A binder for this site has to solve two chemical problems at once. The target, a colicin immunity domain-containing protein from an unclassified Moraxella, presents helices with exposed methionine, leucine and phenylalanine side chains next to a loop crowded with aspartates. One surface offers nonpolar contact, while the other carries charges that are costly to bury without a partner. All structures and binding effects here are computed rather than measured, and may be mistaken.

Target sequence: MTTLLKLASDFHQGKYQAEEFMMKYLEAWRTPRKETVTDEQATAGWHIFSACDRFAPDLGLDGIDDDPDININETQFRKEVEQILKSVGLIRP

Starting binder, a 115-residue nanobody: EVQLVESGGGLVQAGESLRLSCAASGSITDLFLAGWYRQPPGKQREGVAAIGPLGRTRYAESVKGRFAISKANAKNTVYLQMNSLRPEDTAVYYCKVQYYGQTYWGQGTQVTVSS

Modelled complex:
């Protein structure tokens, strides 16, 4: 399990608040690491990064664009991370 | 602790531009969320523009194409460039910063647009 996927797994298990996880994930994303990563793990990591970038918990208030292709709330953010973890076999249905 | 200092407000004529600044002080990285909000006279505070930790921007429909939010990573500073100002843009403008689960608000800066 990669460092990035470990963070996401811990988030799924309730270790972090959503914004806290997002910040930790983005910081870890830009930090070089010596890890062996499969193509599937790399793809999953990138999809979680994309979900982090779309997550806007307190900035989706009145008058701000709330298109779900552009912005996601906490409920959708947790759902996307869960689906990604399932796709790489880190959690079961 | 993060403190926010807003500047750049003032009185301008319709059609003119202003640039608001919001400088965040304290021990933070460039990975923060920020937004600009405004409270028009006699109305509720409303969102204007937001910028994510990696620089993705979002705008209220009423300001799209006229306003631009940005941040300067080396200065932990958020900007709102307001072009083609209209009397209905008159409001107290506030910046908001979120960083690791904490929310910080600026004191507000008055923008007045005369016809």
């Amino acid at each position: 399990m990669t460092t990035l996927l470990k963070l996401a797994s811990d988030f799924h298990q309730g270790k972090y608040q959503a914004e806290e996880f997002m910040m930790k994930y983005l910081e870890a994303w830009r930090t070089p690491r010596k890890e062996t990563v499969t193509d599937e793990q790399a793809t999953a990591g990138w999809h979680i990064f994309s979900a982090c970038d779309r997550f806007a918990p307190d900035l989706g208030l009145d008058g701000i664009d709330d298109d779900p292709d552009i912005n996601i709330n906490e409920t959708q953010f947790r759902k996307e991370v869960e689906q990604i973890l399932k796709s790489v076999g880190l959690i079961r249905p | 602790e993060v403190q926010l200092v807003e500047s750049g407000g003032g009185l301008v004529q319709a059609g003119e531009s202003l640039r608001l600044s919001c400088a965040a002080s304290g021990s933070i990285t460039d990975l923060f969320l920020a937004g600009w909000y405004r409270q028009p006279p006699g109305k509720q505070r409303e969102g204007v523009a937001a910028i994510g930790p990696l620089g993705r921007t979002r705008y209220a429909e009423s300001v799209k194409g006229r306003f631009a939010i940005s941040k300067a990573n080396a200065k932990n500073t958020v900007y709102l460039q307001m072009n083609s100002l209209r009397p209905e843009d008159t409001a107290v403008y506030y910046c908001k910063v979120q960083y690791y689960g904490q929310t910080y608000w600026g004191q507000g800066t008055q923008v007045t647009v005369s016809s």

Numbering runs sequentially along each chain, with no antibody scheme, and residues belong to the binder unless assigned to the target. Each mutant is built on the current lead, initially the starting nanobody, and compared with it.

We begin with glutamine 98 to leucine in CDR3, where the glutamine grazes the target's Glu19, Pro57 and Asp58. The mutant is predicted to perform on par with the current lead, which stays. Leucine settles against the target's Glu19 and Pro57, but Arg56 and Tyr99 lose some packing, perhaps cancelling the gain.

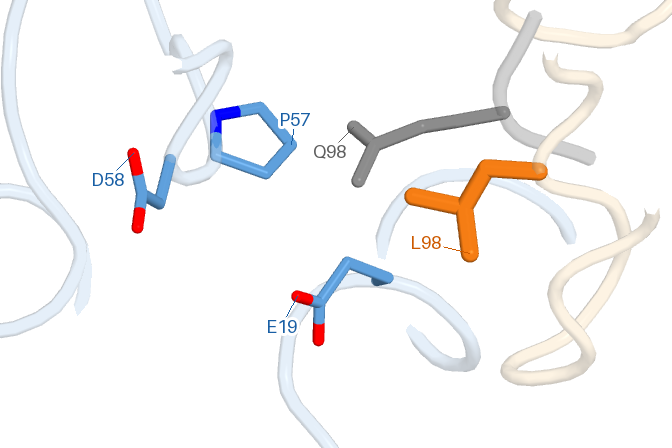
Glutamine 98 to leucine beside target Glu19, Pro57 and Asp58, with the old side chain gray, the new one orange and target residues blue. Here and below, any dashes link polar atoms that lie close in one sampled model; the description keeps to bonds found in a majority of the models.

Next, leucine 54 to isoleucine is paired with glycine 101 to tyrosine. In CDR2, Leu54 rests on the target's Leu26, Phe49 and Asp53, while the Gly101 backbone in CDR3 hydrogen-bonds to the target's Glu19. Our model estimates that the pair diminishes binding. No reliable pose emerges, so neither replacement can be singled out.

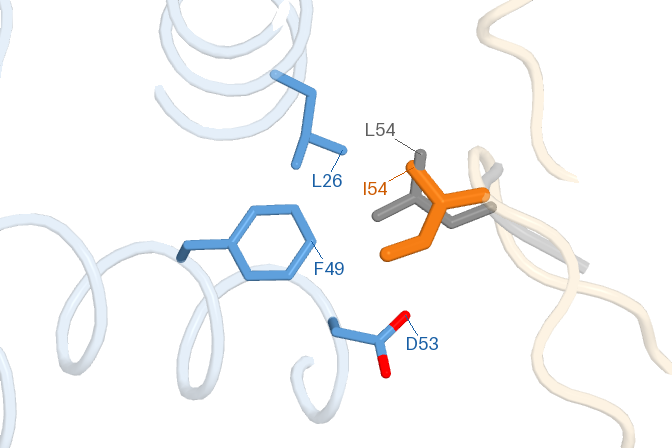
Leucine 54 to isoleucine, with target Leu26, Phe49 and Asp53.

Another mutant combines leucine 54 to tyrosine, at that same patch, with alanine 34 to phenylalanine in CDR1, where alanine brushes the target's Leu59. I'd call this a loser for predicted binding, by a wide margin. Its placement is uncertain, though two added rings could plausibly crowd the interface or the nanobody's own core.

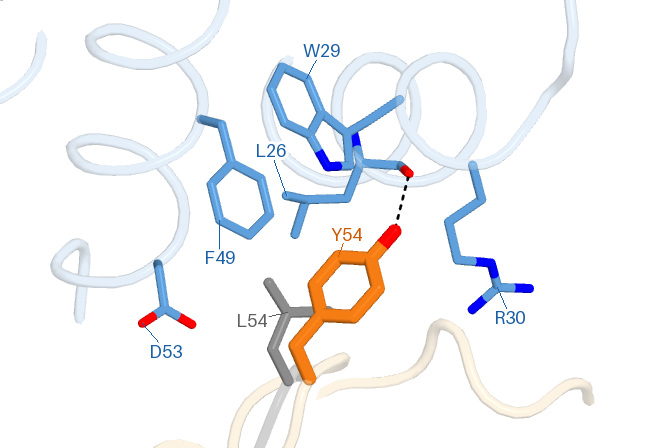
Leucine 54 to tyrosine, with target Leu26, Trp29, Arg30, Phe49 and Asp53.

Leucine 54 to asparagine changes the residue lying on the target's Leu26 and Phe49 by itself. In the calculation, this mutant performs worse than the current lead. It has no dependable pose, but an amide of about leucine's size is probably too polar for those neighbours.

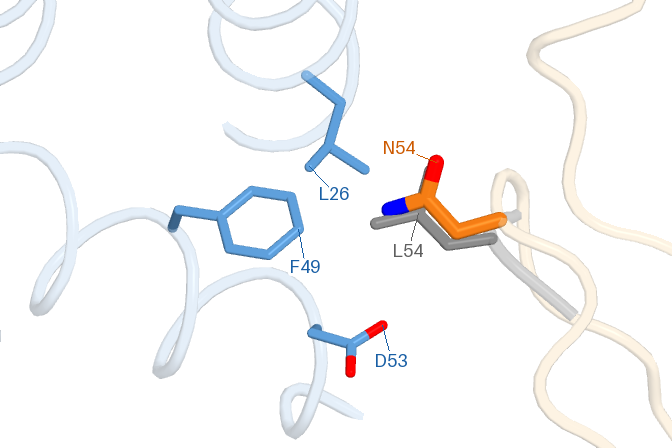
Leucine 54 to asparagine, with target Leu26, Phe49 and Asp53.

Phenylalanine 32 to tyrosine, at a CDR1 residue that skims the target's Met23, now accompanies glutamine 98 to leucine near the target's Pro57. Introducing both sharply lowers predicted affinity and leaves the pose unresolved. Since Leu98 alone is neutral, suspicion falls on the added hydroxyl at 32, or on the combination.

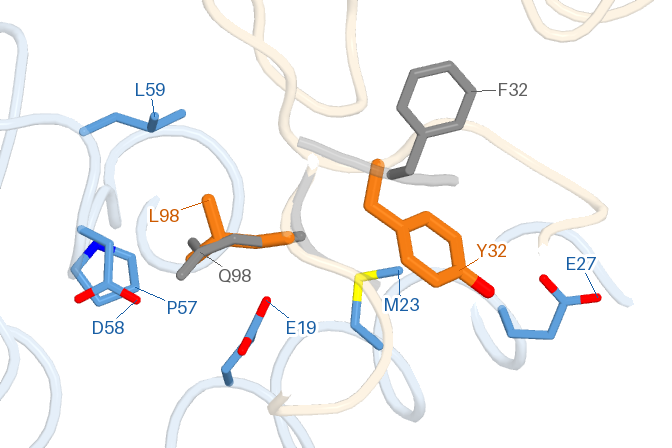
Glutamine 98 to leucine and phenylalanine 32 to tyrosine, overlaid on the earlier pose, with target Glu19, Met23, Glu27 and Pro57.

In CDR2 come alanine 50 to methionine and arginine 58 to histidine. Ala50 just reaches the target's Leu59, and Arg58 lies on the target's Ala56 and Asn71, hydrogen-bonding to the latter. The mutant is predicted to fall behind the current lead, and cannot be placed with confidence. Histidine may lack the reach and charge for this acidic loop, or methionine may be too large.

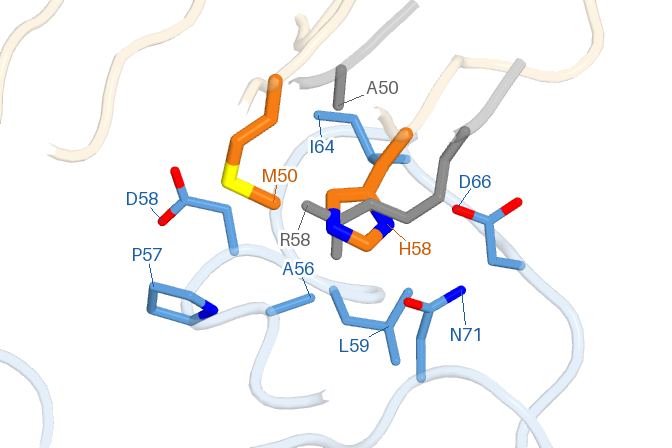
Arginine 58 to histidine and alanine 50 to methionine, with target Ala56, Leu59, Asp66 and Asn71.

Tyrosine 99 to glutamine and tyrosine 100 to serine replace two CDR3 rings that lean on the target's Met23. Our model estimates weaker binding. The geometry is uncertain, but methionine favors aromatic neighbours, and smaller polar groups would likely cover it poorly.

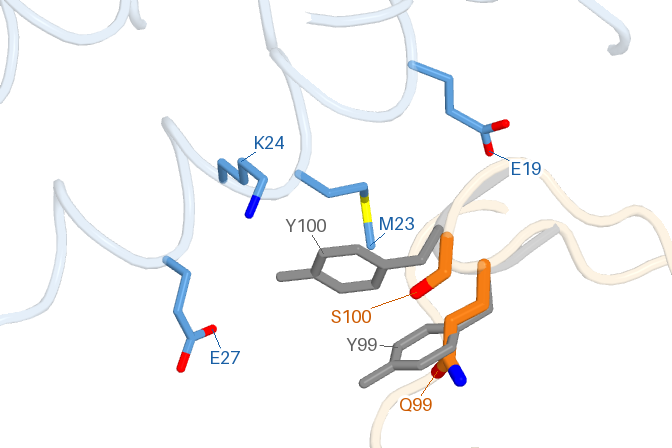
Tyrosine 100 to serine and tyrosine 99 to glutamine, overlaid on the earlier pose, with target Glu19, Met23, Lys24 and Glu27.

Leucine 33 to asparagine arrives with glutamine 102 to threonine. Leu33 in CDR1 contacts the target's Met22, Pro57 and Leu59, while Gln102 in CDR3 has no lasting target contact. I'd call the pair a predicted winner, and it becomes the current lead. Asn33 keeps only the proline contact and Thr102 makes none, but Tyr100 gains packing on the target's Lys24 and a hydrogen bond to the backbone of its Met23. The benefit may be an indirect settling of CDR3, attributable to either replacement.

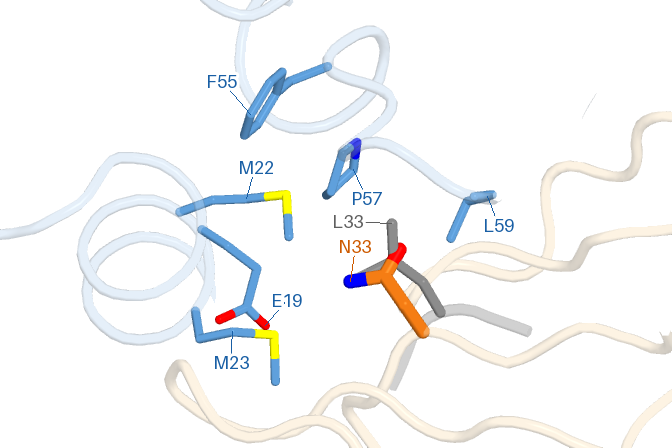
Leucine 33 to asparagine, with target Met22, Pro57 and Leu59.

Leucine 31 to glutamate alters a CDR1 residue nestled against the target's Leu26, Glu27 and Arg30. The modelled mutant performs far worse than the current lead. No trustworthy pose results. Although the target's Arg30 offers a countercharge, a carboxylate here probably sacrifices nonpolar contact and repels the target's Glu27.

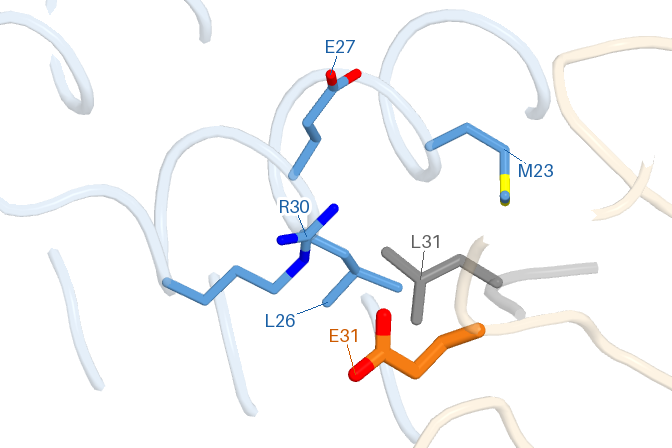
Leucine 31 to glutamate, with target Met23, Leu26, Glu27 and Arg30.

Phenylalanine 32 to valine and tyrosine 99 to isoleucine both act near the target's Met23, which the first grazes and the second presses against. Together they greatly lower predicted affinity, with no settled pose. Branched aliphatic groups may be poor substitutes for one or both flat rings.

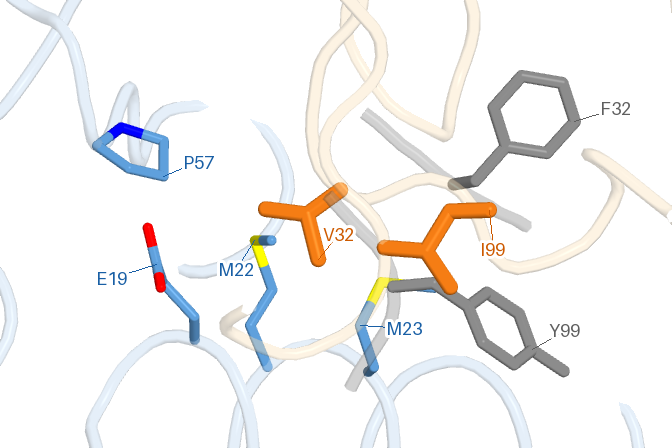
Phenylalanine 32 to valine and tyrosine 99 to isoleucine, with target Glu19, Met22, Met23 and Pro57.

Glutamine 98 to tryptophan is tried with tyrosine 100 to aspartate. Gln98 makes only glancing contacts, whereas Tyr100 packs against the target's Met23 and Lys24 and hydrogen-bonds to its Glu19 and Met23. The mutant is predicted to perform far below the current lead. Its orientation is unclear, but tryptophan may not fit, and aspartate brings negative charge toward the target's Glu19.

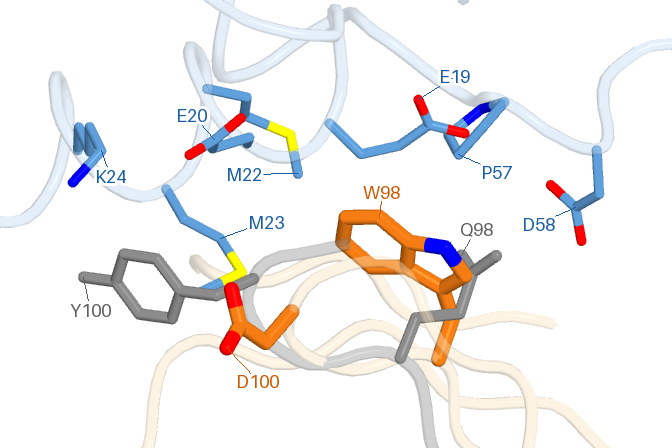
Glutamine 98 to tryptophan and tyrosine 100 to aspartate, with target Glu19, Met23, Lys24 and Pro57.

Glutamine 98 to leucine returns alone, now on a lead carrying Asn33 and Thr102, where the glutamine skims the target's Glu19 and Pro57 through Leu59. Our model estimates that it boosts binding, and it joins the current lead. Leucine again packs against the target's Glu19 and Pro57, this time without losses elsewhere. A replacement's value evidently can depend on its background, so a neutral one is worth retesting.

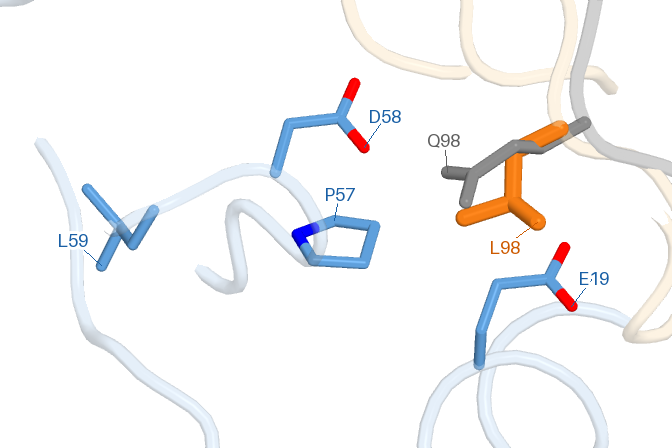
Glutamine 98 to leucine, with target Glu19, Pro57, Asp58 and Leu59.

Asparagine 33 to tyrosine is coupled with arginine 56 to leucine. Asn33 touches the target's Pro57, while Arg56 in CDR2 packs on the target's Ile70 and grips its Asp53 by a salt bridge and a hydrogen bond to the backbone. I'd call this a loser in the prediction. Tyr33 adds the target's Ala56 and Arg58 gains hydrogen bonds, but Leu56 retains only the Ile70 contact, and Tyr99 and Gly101 disengage. The lost charge pair is one plausible cause.

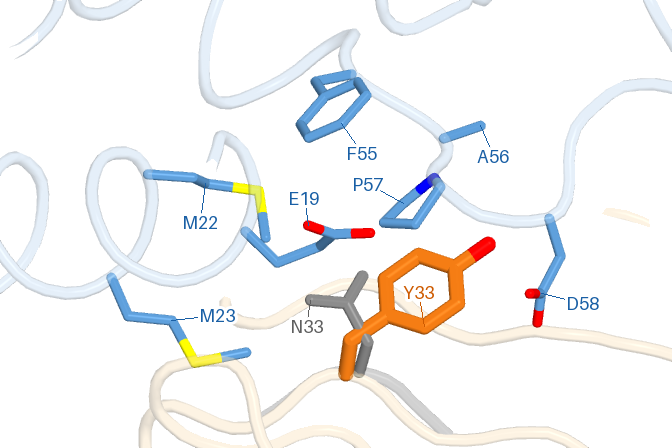
Asparagine 33 to tyrosine, with target Met22, Phe55, Ala56 and Pro57.

Tyrosine 59 to phenylalanine accompanies glycine 101 to arginine. Tyr59 in CDR2 brushes the target's Ile64 and Asp65, and Gly101 makes its backbone hydrogen bond to the target's Glu19. The computed mutant performs far worse than the current lead. Phe59 just grazes the target's Gly63, while Arg101 trades the backbone bond for contact with the target's Gln17 and a salt bridge to its Glu20. An exposed salt bridge may be a poor exchange, though the missing hydroxyl could also matter.

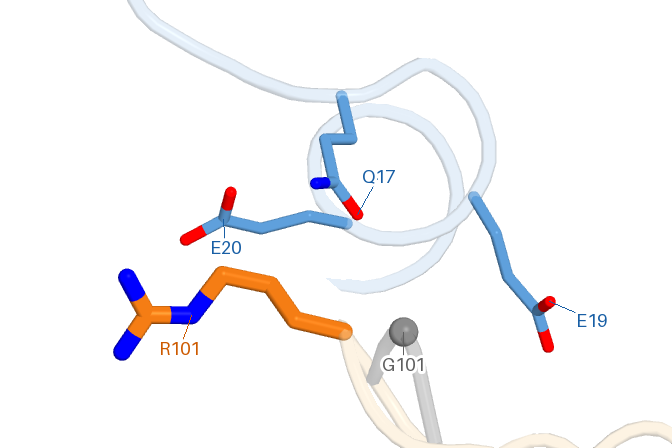
Glycine 101 to arginine, with target Gln17, Glu19 and Glu20.

Alanine 34 to glycine is paired with leucine 54 to isoleucine. Ala34 now has no persistent target contact, and Leu54 still lies on the target's Leu26, Phe49 and Asp53. Introducing both greatly raises predicted affinity, and both enter the current lead. Gly34 stays out of contact, and Ile54 keeps the target's Phe49 and Asp53. Farther away, the target's Asp62 gains packing from Tyr37, a backbone-to-backbone hydrogen bond with Gly47 and a salt bridge with Arg58, while Lys64 loses a salt bridge and Arg56 and Tyr100 shed some packing. The nanobody may have reseated against the acidic loop. Neither replacement earns sole credit, although the earlier setback with Ile54 may have come from its partner, Tyr101.

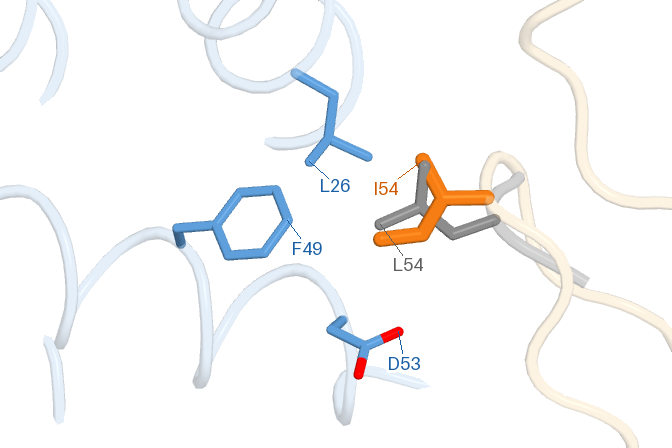
Leucine 54 to isoleucine, with target Leu26, Phe49 and Asp53.

Asparagine 33 to tyrosine, on the target's Pro57, now comes with tyrosine 100 to phenylalanine, whose position packs on the target's Met23 and bonds through its backbone to the target's Glu19. The mutant is predicted to perform far worse than the current lead. Tyr33 adds the target's Ala56 and Phe100 its Lys24, but the Glu19 bond disappears, and Pro53, Lys64 and Tyr99 lose packing. Both mutants with Tyr33 pull Tyr99 off the target's Met23, hinting that bulk at 33 disturbs the fit.

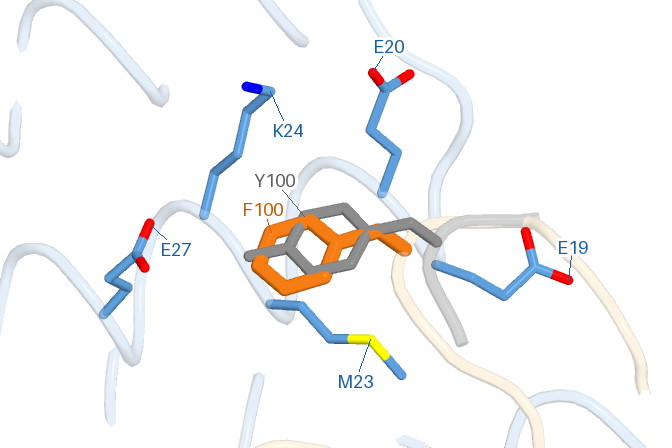
Tyrosine 100 to phenylalanine, with target Glu19, Met23 and Lys24.

Phenylalanine 32 to tryptophan is combined with tyrosine 59 to glutamate. Phe32 skims the target's Met23, and the Tyr59 backbone now hydrogen-bonds to the target's Asp66. Our model estimates that the pair severely diminishes binding. Trp32 gains nothing, Glu59 loses the bond, and the newly formed contacts with the target's Asp62 vanish, despite an added hydrogen bond from Arg56. Repulsion between glutamate and the acidic loop is a likely contributor.

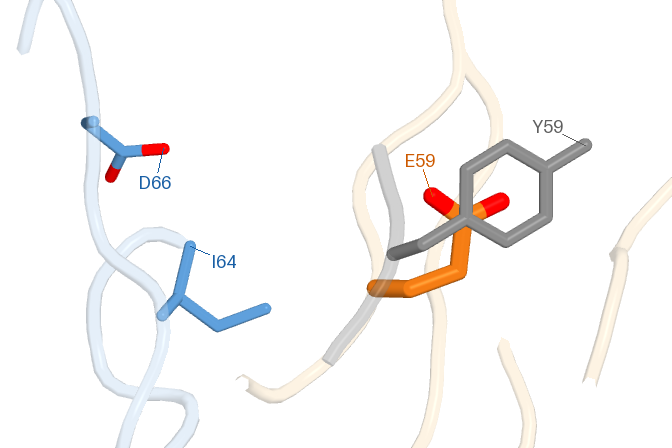
Tyrosine 59 to glutamate, with target Ile64 and Asp66.

Aspartate 30 to tyrosine is tested with leucine 98 to asparagine. Asp30 in CDR1 forms a salt bridge with the target's Arg30, and Leu98 rests on the target's Glu19 and Pro57. I'd call this a heavy loser for predicted binding. Tyr30 merely packs on the arginine, and Asn98 hydrogen-bonds to the glutamate but leaves the proline. Arg56 and Tyr100 gain contacts, yet Leu31, Asn33 and Tyr99 lose packing, suggesting a looser fit overall.

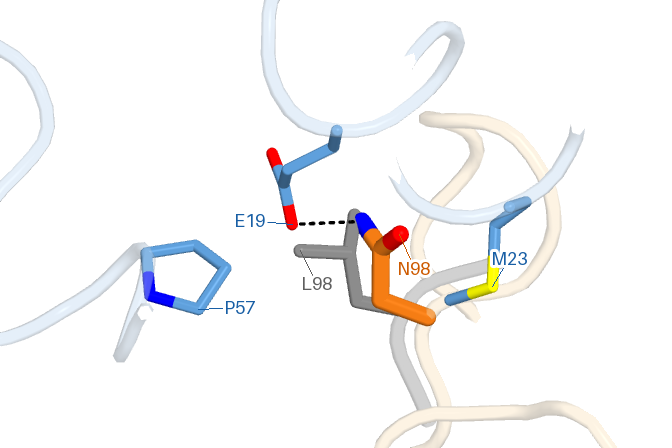
Leucine 98 to asparagine, with target Glu19, Met23 and Pro57.

Tyrosine 99 to phenylalanine removes only a hydroxyl from a ring lying on the target's Met23. In the prediction, this mutant performs far worse than the current lead. Phe99 keeps the same contact, so the contacts do not explain the drop.

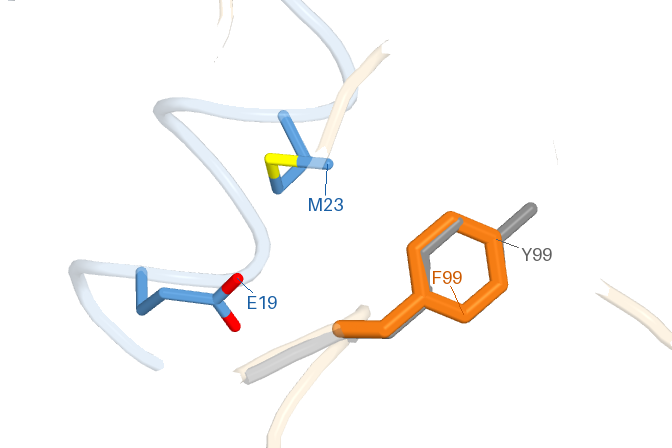
Tyrosine 99 to phenylalanine, with target Glu19 and Met23.

The best design overall carries leucine 33 to asparagine, alanine 34 to glycine, leucine 54 to isoleucine, glutamine 98 to leucine and glutamine 102 to threonine. It is predicted to bind far better than the starting nanobody, with a confidently modelled interface.

Final sequence: EVQLVESGGGLVQAGESLRLSCAASGSITDLFNGGWYRQPPGKQREGVAAIGPIGRTRYAESVKGRFAISKANAKNTVYLQMNSLRPEDTAVYYCKVLYYGTTYWGQGTQVTVSS

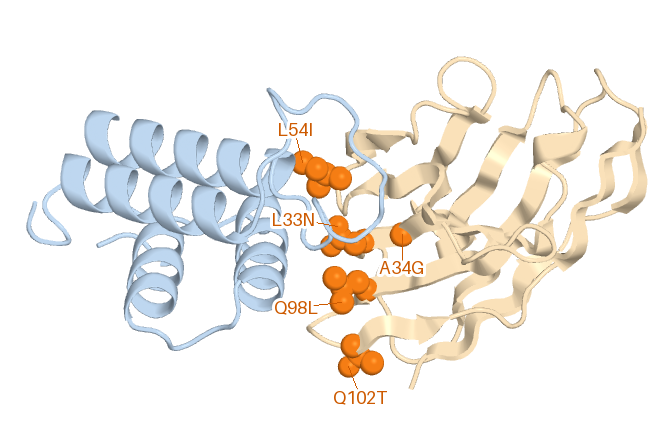
The whole final complex, with the target pale blue, the binder pale orange and side chains that differ from the start as orange spheres.

On the target's helices, the predictions favor nonpolar cover: leucine at binder position 31 against the target's Leu26, isoleucine or leucine at 54 against its Phe49, and Pro53 with tyrosines at 99 and 100 around its Met23. Leucine at 98 suits the target's Pro57, and Gly101 keeps a backbone bond to its Glu19. Asn33 and Gly34 belong to the favored design, though neither was tested alone.

Around these patches, the predictions favor complementary charges. The binder's Asp30 meets the target's Arg30, and the binder's Arg56, Arg58, Lys64 and Lys96 meet the target's Asp53, Asp62, Asp66 and Asp58, respectively, with Tyr37, Gly47 and Tyr59 also holding the acidic loop. The clearest things to avoid are glutamate at 31, asparagine at 54 and loss of the hydroxyl at 99. Evidence from paired replacements also argues against changing Phe32, adding bulk at 33, 34 or 101, removing either CDR2 arginine, and placing acids at 59 or 100.